# Reading a Minibinder Interface on a Bacterial RidA Family Protein

The target is a RidA family protein from bacteria. The binder is a 71-residue minibinder, altered by a few substitutions at a time. Each variant is compared with the template, meaning the best design so far.

Target: MGRKIYTGKNVGASGPYSHVVDAGEYLFFSGQTAYNAIGYNGEKYDITTQTQKCFSHLSDVMAEANVTLDDVVKVNVYLTSMKYFDEMNAVYKELFKHPFPARTCVAVLELPLEADIEIECTVKRQA

Starting binder: GKRAVVLLLVIVEKDGRRGVFMLSHDAPDNPAAIAKVAKELRERAEEAIKRYKESQGVTDDDIKSIRLTVN

Structure prediction before any mutation:
Amino acid sequence: MGRKIYTGKNVGASGPYSHVVDAGEYLFFSGQTAYNAIGYNGEKYDITTQTQKCFSHLSDVMAEANVTLDDVVKVNVYLTSMKYFDEMNAVYKELFKHPFPARTCVAVLELPLEADIEIECTVKRQA
Amino acid sequence: GKRAVVLLLVIVEKDGRRGVFMLSHDAPDNPAAIAKVAKELRERAEEAIKRYKESQGVTDDDIKSIRLTVN
């Protein structure tokens, strides 16, 4: 099984999972919240900020694998309420351009670390 | 105390390919702390872009936007 693991320099310690698995043509990134890394005071951010931090955490791990958000082919967005969709989508629109990655967006009962959003990405390595 | 989140978005574009780098870090909500974090984010971005330059043949002339935001 040929796979490579990257941790990301600026993402905090994690549990029994990899931040990314590089399977060659495809890379699978663990979902990130705004609070999965050490925040200096633990206070909850608004949805715009949580979304931005999710993508910044993913981008940090992607940099270790020499890929960027533009290489993303699938995004999974997990919200604790669909009332957050428009705030999330406003940030999302700043980061992706046509042709857009595939996307799933759903509401879930709860997320780890009391997060209101978690974002998971899949990358296809460009030749 | 109060907190701020410093964000840095860098977009690099060459020959129709695009690199998007987004960095963030929390800071105490005062000008000196925010400036220090902003400097650190710019340094981290330069390192990430350097690795990208080496792998993709991108130069500083290919950086299309740099946006610093404080929330």

All structures and binding effects described here are computed by prediction models; none has been measured in a laboratory.

## The site

The modelled binder presents two neighboring strands and a helix. On strand 1, Val5 packs on the target's Tyr45, Thr49 and Lys53, while Leu7 and Leu9 reach the target's Gln52 and Leu95. Strand 2 mixes greasy and charged contacts. Val20 and Met22 cover the target's Leu69, Ser56 and Leu95, Arg18 forms a salt bridge with the target's Asp70, and Asp26 forms one with its Lys53. From the binder's helix, Arg44 and Arg51 pair with the target's acidic Asp60 and Glu64, and Tyr52 rests on its Thr68.

## G1D/V5D/N71Q

Could G1D/V5D/N71Q weaken the interaction with the target?

Prediction: Yes, it likely weakens it. The template is unchanged. Val5 gives up its packing on the target's Tyr45, Thr49 and Lys53, and Asp5 instead hydrogen-bonds to the backbone of the target's Tyr40. Gln71 keeps the bond to Thr49 but not the one to Gln52, and residue 1 has no steady contact either way. The whole pose shifts, and binder Arg18 loses its salt bridge with Asp70. A likely factor is the charged Asp replacing a greasy side chain in a packed spot.

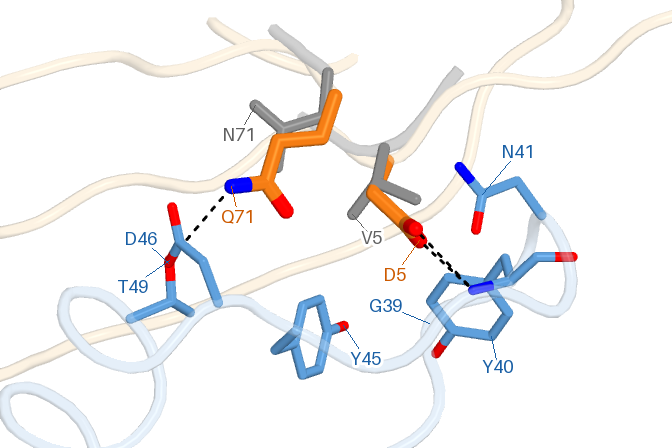
Close-up of V5D and N71Q, with old side chains gray, new ones orange, and target residues including Tyr40, Tyr45 and Thr49 blue. Dashes in these pictures mark polar contacts in a single prediction; a bond that most other predictions lack is treated as absent in the text.

## D15N/H25G/D61A

If D15N/H25G/D61A were made, would binding to the target suffer?

Prediction: No, binding would actually improve. All three substitutions enter the template. None of these binder residues touches the target steadily, before or after. The one listed gain is elsewhere, a salt bridge from binder Arg17 to the target's Asp71. That may help, but the contacts leave most of the result unexplained.

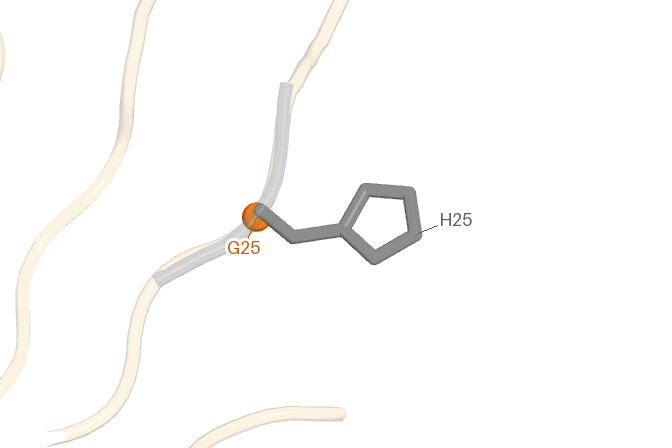
Close-up of H25G, a position with no target residue near enough to be drawn.

## K2R/E13F/R44K

Would the K2R/E13F/R44K variant outcompete the template for the target?

Prediction: Yes, plausibly it would. All three substitutions are carried forward. Arg2 only grazes the target's Asn41 and Glu43, and Phe13 touches nothing. Lys44 loses the salt bridge that Arg44 made with the target's Asp60. Strand 1 gives up some packing on Tyr40, Tyr45 and Thr49, while Val6, Val20 and Met22 gain contacts with the target's Gln52, Asp70 and Phe55. Those gains perhaps outweigh the losses, though no single substitution can be credited.

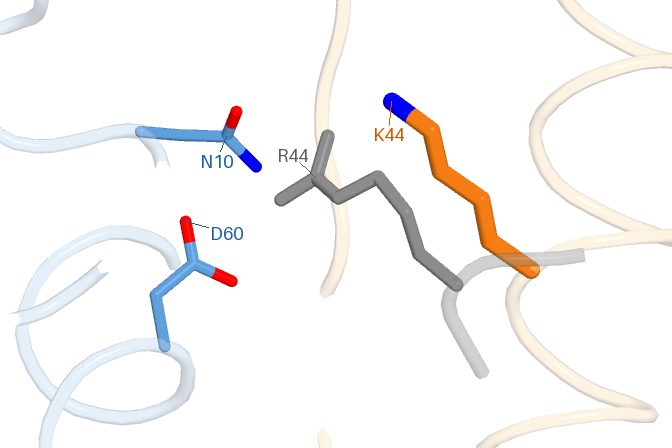
Close-up of R44K beside the target's Asn10 and Asp60.

## A4Y/G16E/N71K

Can the A4Y/G16E/N71K variant out-bind the template?

Prediction: No, it falls short. The template stays as it was. Tyr4 packs more fully than Ala4 on the target's Thr49, Gln52 and Lys53, and Lys71 gains a salt bridge with its Glu94. Glu16 loses a slight contact with Lys97. Meanwhile binder Asp26 loses its salt bridge with the target's Lys53, a plausible cost of fitting the larger side chain nearby.

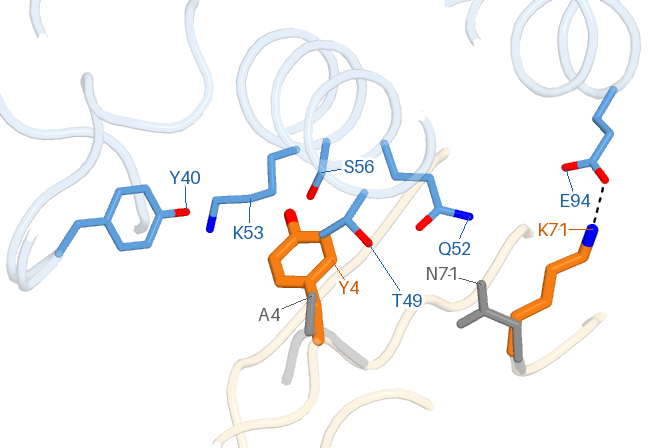
Close-up of A4Y and N71K near the target's Thr49, Gln52, Lys53 and Glu94.

## R2K/V20A/S24R

How does R2K/V20A/S24R rate for affinity: positive, negative or null?

Prediction: Negative, most likely, and by a large margin. The template is kept. In it, Val20 packs on the target's Leu69 and Asp70 and makes backbone hydrogen bonds to Thr68 and Leu69, while Ser24 hydrogen-bonds to Ser56. The variant has no reliably placed pose, so its new contacts cannot be read. One possible reason is that Ala20 offers less greasy surface for Leu69.

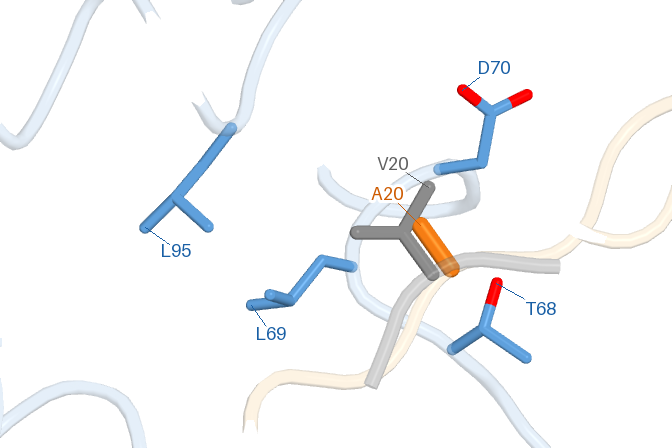
Close-up of V20A near the target's Thr68, Leu69, Asp70 and Leu95.

## R18F/V20L/D26S

Could R18F/V20L/D26S weaken the interaction with the target?

Prediction: Yes, it likely weakens it a great deal. The template does not change. Arg18 bridges to the target's Asp70, and Asp26 bridges to its Lys53. Phe and Ser carry no charge, so neither can replace those pairings, which probably contributes. The variant's pose is too uncertain to compare contacts or to judge V20L separately.

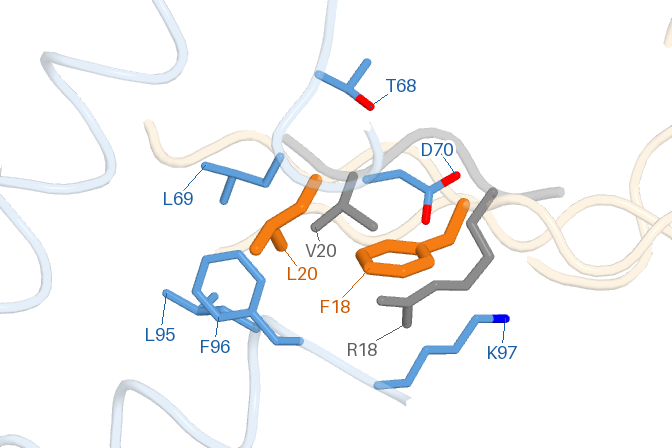
Close-up of R18F and V20L near the target's Leu69, Asp70, Leu95 and Lys97.

## L8P/D26N

If L8P/D26N were made, would binding to the target suffer?

Prediction: Yes, binding would suffer badly. The template stands. Asn26 still hydrogen-bonds to the target's Tyr45 and Lys53, but the salt bridge with Lys53 is gone, since Asn is neutral. That loss may matter. Pro8 also drops Leu8's slight contact with the target's Glu94 and Leu95, and the two effects cannot be separated.

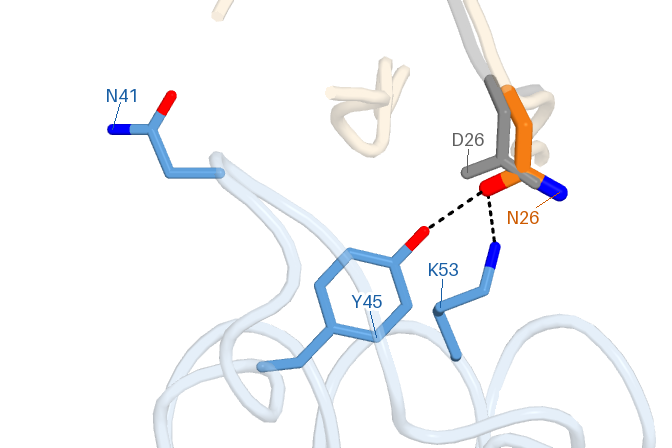
Close-up of D26N beside the target's Asn41, Tyr45 and Lys53.

## G16I/R17Q/R51E

Would the G16I/R17Q/R51E variant outcompete the template for the target?

Prediction: No, plausibly it would lose heavily. The template is retained. Arg51 forms a salt bridge with the target's Glu64, so Glu51 would set two negative charges near each other, a likely problem. Arg17 hydrogen-bonds to the target's Gln126, and Gly16 only grazes Lys97. No dependable pose emerges for the variant, so the fate of these contacts is unknown.

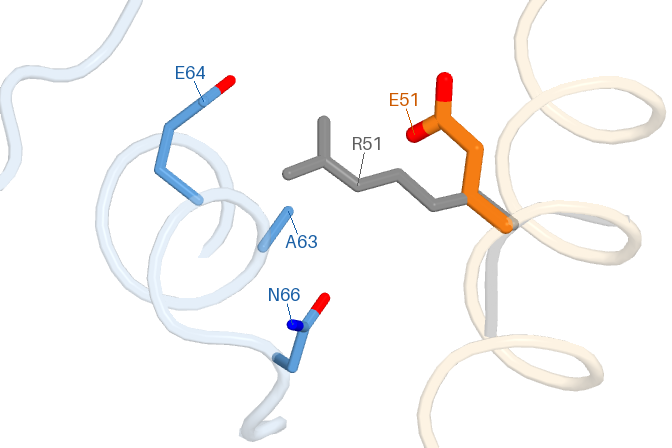
Close-up of R51E near the target's Ala63, Glu64 and Asn66.

## L8F/D26Y/Y52L

Can the L8F/D26Y/Y52L variant out-bind the template?

Prediction: No, it falls far short. No substitution is carried forward. Phe8 packs on the target's Leu95, and Leu52 still rests on Thr68, as Tyr52 did. Tyr26 packs on the target's Tyr45 but cannot keep Asp26's salt bridge with Lys53. The missing negative charge is a plausible cause, even with extra packing elsewhere.

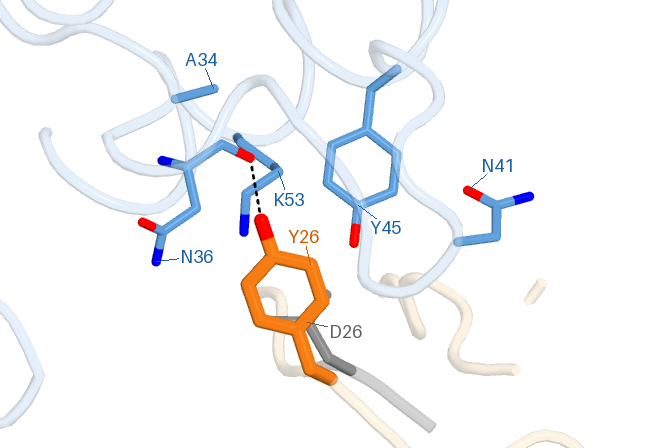
Close-up of D26Y near the target's Asn41, Tyr45 and Lys53.

## K44R

How does K44R rate for affinity: positive, negative or null?

Prediction: Positive, most likely. Arg44 enters the template. Lys44 only brushes the target's Asn10, whereas Arg44 forms a salt bridge with its Asp60. With no other substitution present, the predicted gain belongs to this one, and the restored charge pairing is the likely reason.

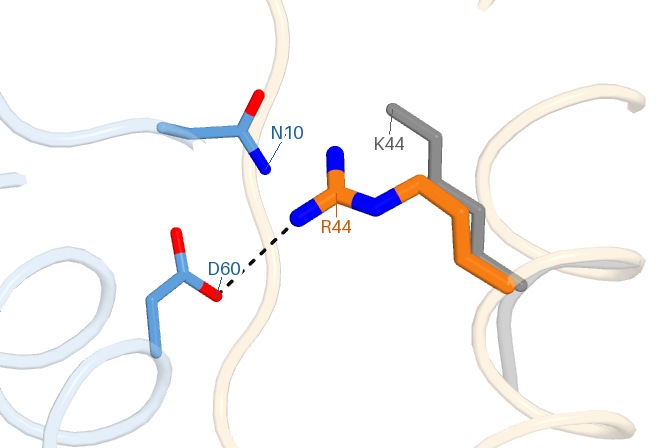
Close-up of K44R beside the target's Asn10 and Asp60.

## R18W/R51I/Q56A

Could R18W/R51I/Q56A weaken the interaction with the target?

Prediction: Yes, it likely weakens it severely. The template remains in place. Trp18 still packs on the target's Asp70 and Lys97 but loses the salt bridge with Asp70. Ile51 loses every steady contact, including Arg51's salt bridge with the target's Glu64. Ala56 drops a slight touch on Asn66. Removing two positive charges that face acidic target residues probably hurts.

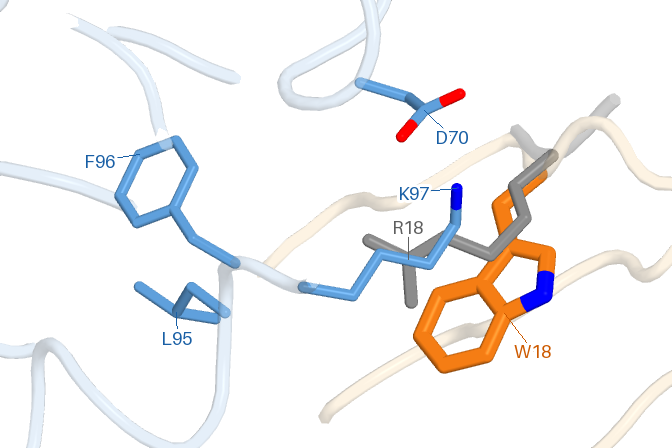
Close-up of R18W near the target's Asp70, Leu95, Phe96 and Lys97.

## M22Y/R51K

If M22Y/R51K were made, would binding to the target suffer?

Prediction: No, it would hold steady. With no clear gain, the template is not replaced. Tyr22 keeps Met22's packing on the target's Gln52, Phe55, Ser56 and Leu95, along with the backbone hydrogen bond to Ser59. Lys51 loses Arg51's steady contacts around Glu64, yet it stays positively charged, which may be why the change is tolerated.

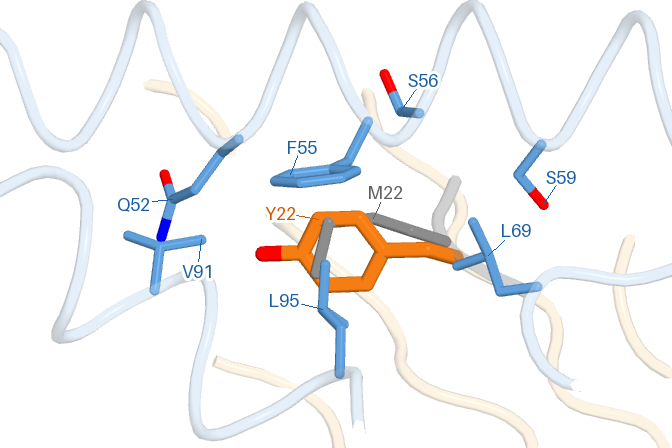
Close-up of M22Y among the target's Gln52, Phe55, Ser56 and Leu95.

## R2F/F13R

Would the R2F/F13R variant outcompete the template for the target?

Prediction: Yes, plausibly it would. Both substitutions join the template. Phe2 grazes the target's Tyr45 much as Arg2 did, and residue 13 stays clear of the target. Binder Ser24 gains a hydrogen bond to the target's Lys53, which may help, but the contacts do not show which substitution matters.

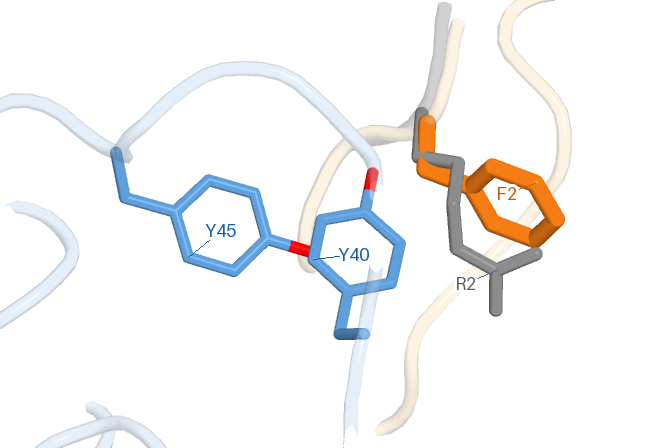
Close-up of R2F near the target's Tyr40 and Tyr45.

## F2M/A4V/R44A

Can the F2M/A4V/R44A variant out-bind the template?

Prediction: No, it falls short. The template holds. Met2 packs on the target's Tyr40, and Val4 adds Thr49 to Ala4's contacts with Tyr45 and Lys53. Against that, Ala44 cannot form Arg44's salt bridge with the target's Asp60, a likely cost. Hydrogen bonds from binder Ser24 to Lys53 and from Asp26 to Tyr45 also disappear.

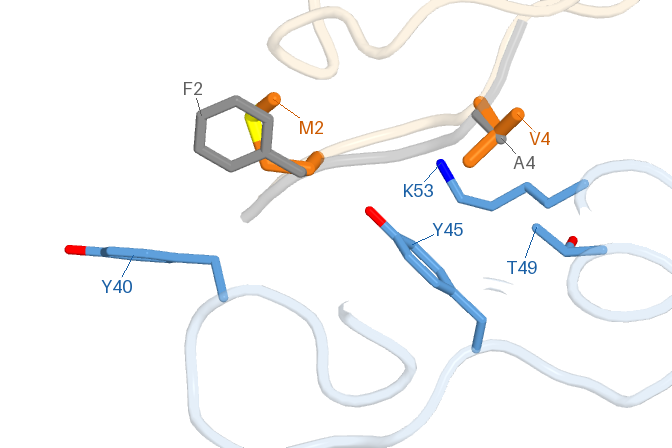
Close-up of A4V and F2M near the target's Tyr40, Tyr45, Thr49 and Lys53.

## F21R/D26N/S55E

How does F21R/D26N/S55E rate for affinity: positive, negative or null?

Prediction: Negative, most likely, and strongly so. The template is untouched. Arg21 trades Phe21's packing on the target's Thr68 for a salt bridge with Asp60 and contacts with Ser59 and Ala63. Glu55 packs on Asn66, as Ser55 did. Asn26 loses the salt bridge with Lys53, which may outweigh the new pairing.

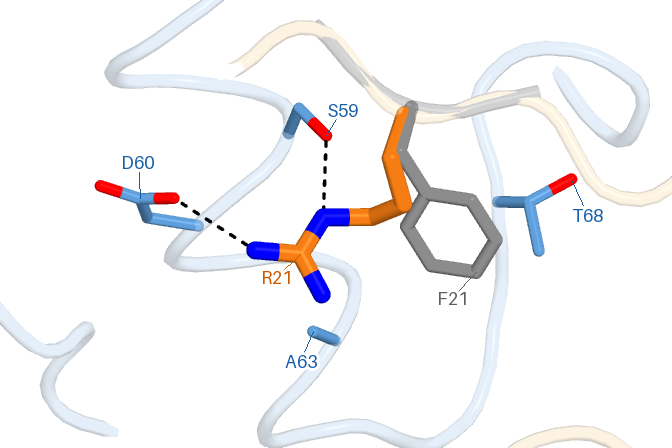
Close-up of F21R near the target's Ser59, Asp60, Ala63 and Thr68.

## A4R/G19D/D26L

Could A4R/G19D/D26L weaken the interaction with the target?

Prediction: Yes, it likely weakens it a great deal. The template carries on. Ala4 packs on the target's Tyr45 and Lys53, Gly19 grazes Thr68, and Asp26 bridges to Lys53. Swapping that acid for greasy Leu while adding a positive Arg at position 4 probably makes the surroundings of Lys53 less favorable. The variant's pose is too unsure to confirm this.

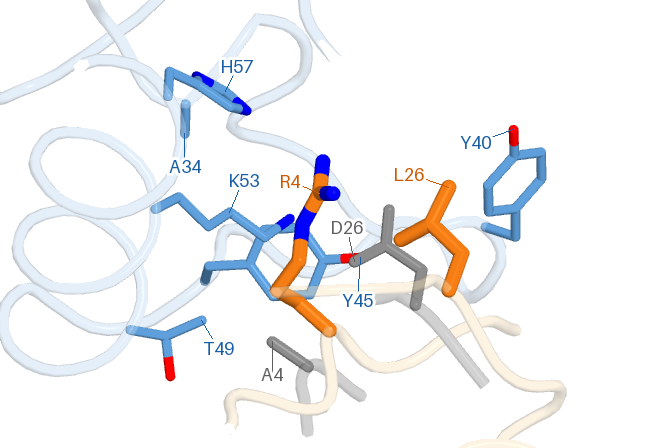
Close-up of A4R and D26L near the target's Tyr45, Thr49 and Lys53.

## L23K/R44K/Y52L

If L23K/R44K/Y52L were made, would binding to the target suffer?

Prediction: Yes, binding would suffer badly. The template stays. Lys23 gains a salt bridge with the target's Asp60 just as Lys44 gives one up, so that pairing is moved rather than added. Leu52 loses Tyr52's packing on Thr68, a plausible part of the cost, though the three effects are not separated.

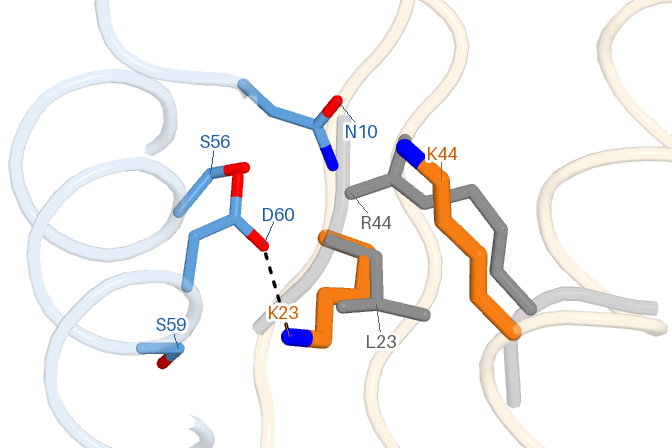
Close-up of L23K and R44K near the target's Asn10, Ser59 and Asp60.

## The best design

The overall best is the template after R2F/F13R. Relative to the starting binder it carries K2F, E13R, D15N, H25G and D61A, with Arg44 back in place. It is predicted to bind far better than the start.

Final binder: GFRAVVLLLVIVRKNGRRGVFMLSGDAPDNPAAIAKVAKELRERAEEAIKRYKESQGVTDADIKSIRLTVN

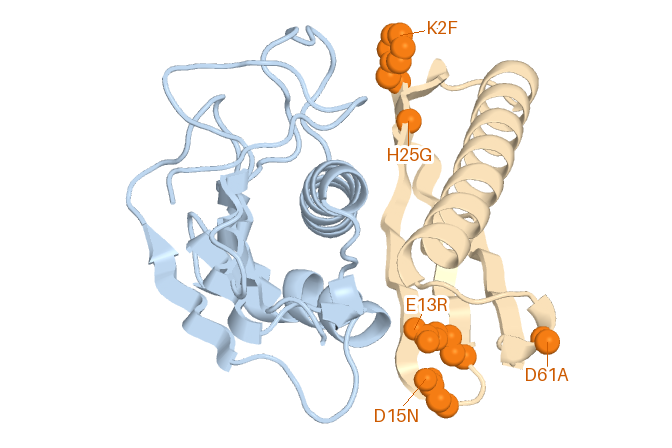
The whole final complex, with the target pale blue, the binder pale orange, and side chains that differ from the start shown as orange spheres.

## What this target wants from a binder

The predictions favor charge pairing at the edges of the interface. An acid at binder position 26 suits the target's Lys53: Ser, Asn, Tyr and Leu all appear in much weaker variants, though always with other substitutions. Arg44 facing Asp60 has the clearest support, because K44R was tried alone. Arg18 facing Asp70 looks worth keeping, but its replacements were never isolated. At position 51, Lys is tolerated alongside M22Y, while Glu and Ile occur in far weaker combinations, so a positive charge near Glu64 seems prudent.

Between these charges, the strands need side chains that fit. Val20 and Met22 cover the target's greasy patch around Leu69 and Leu95, and Tyr also appears acceptable at 22. Small Ala4 is the safest choice tried, since Tyr, Val and Arg all come in weaker variants. Val5 is better left greasy than made acidic, and Tyr52 is best kept on Thr68.

Avoid judging a substitution by its new contacts alone: several variants gain packing or a salt bridge and are still predicted to bind worse. Positions away from the target, such as 13, 15, 25 and 61, can change within improved combinations, but their individual effects remain unknown.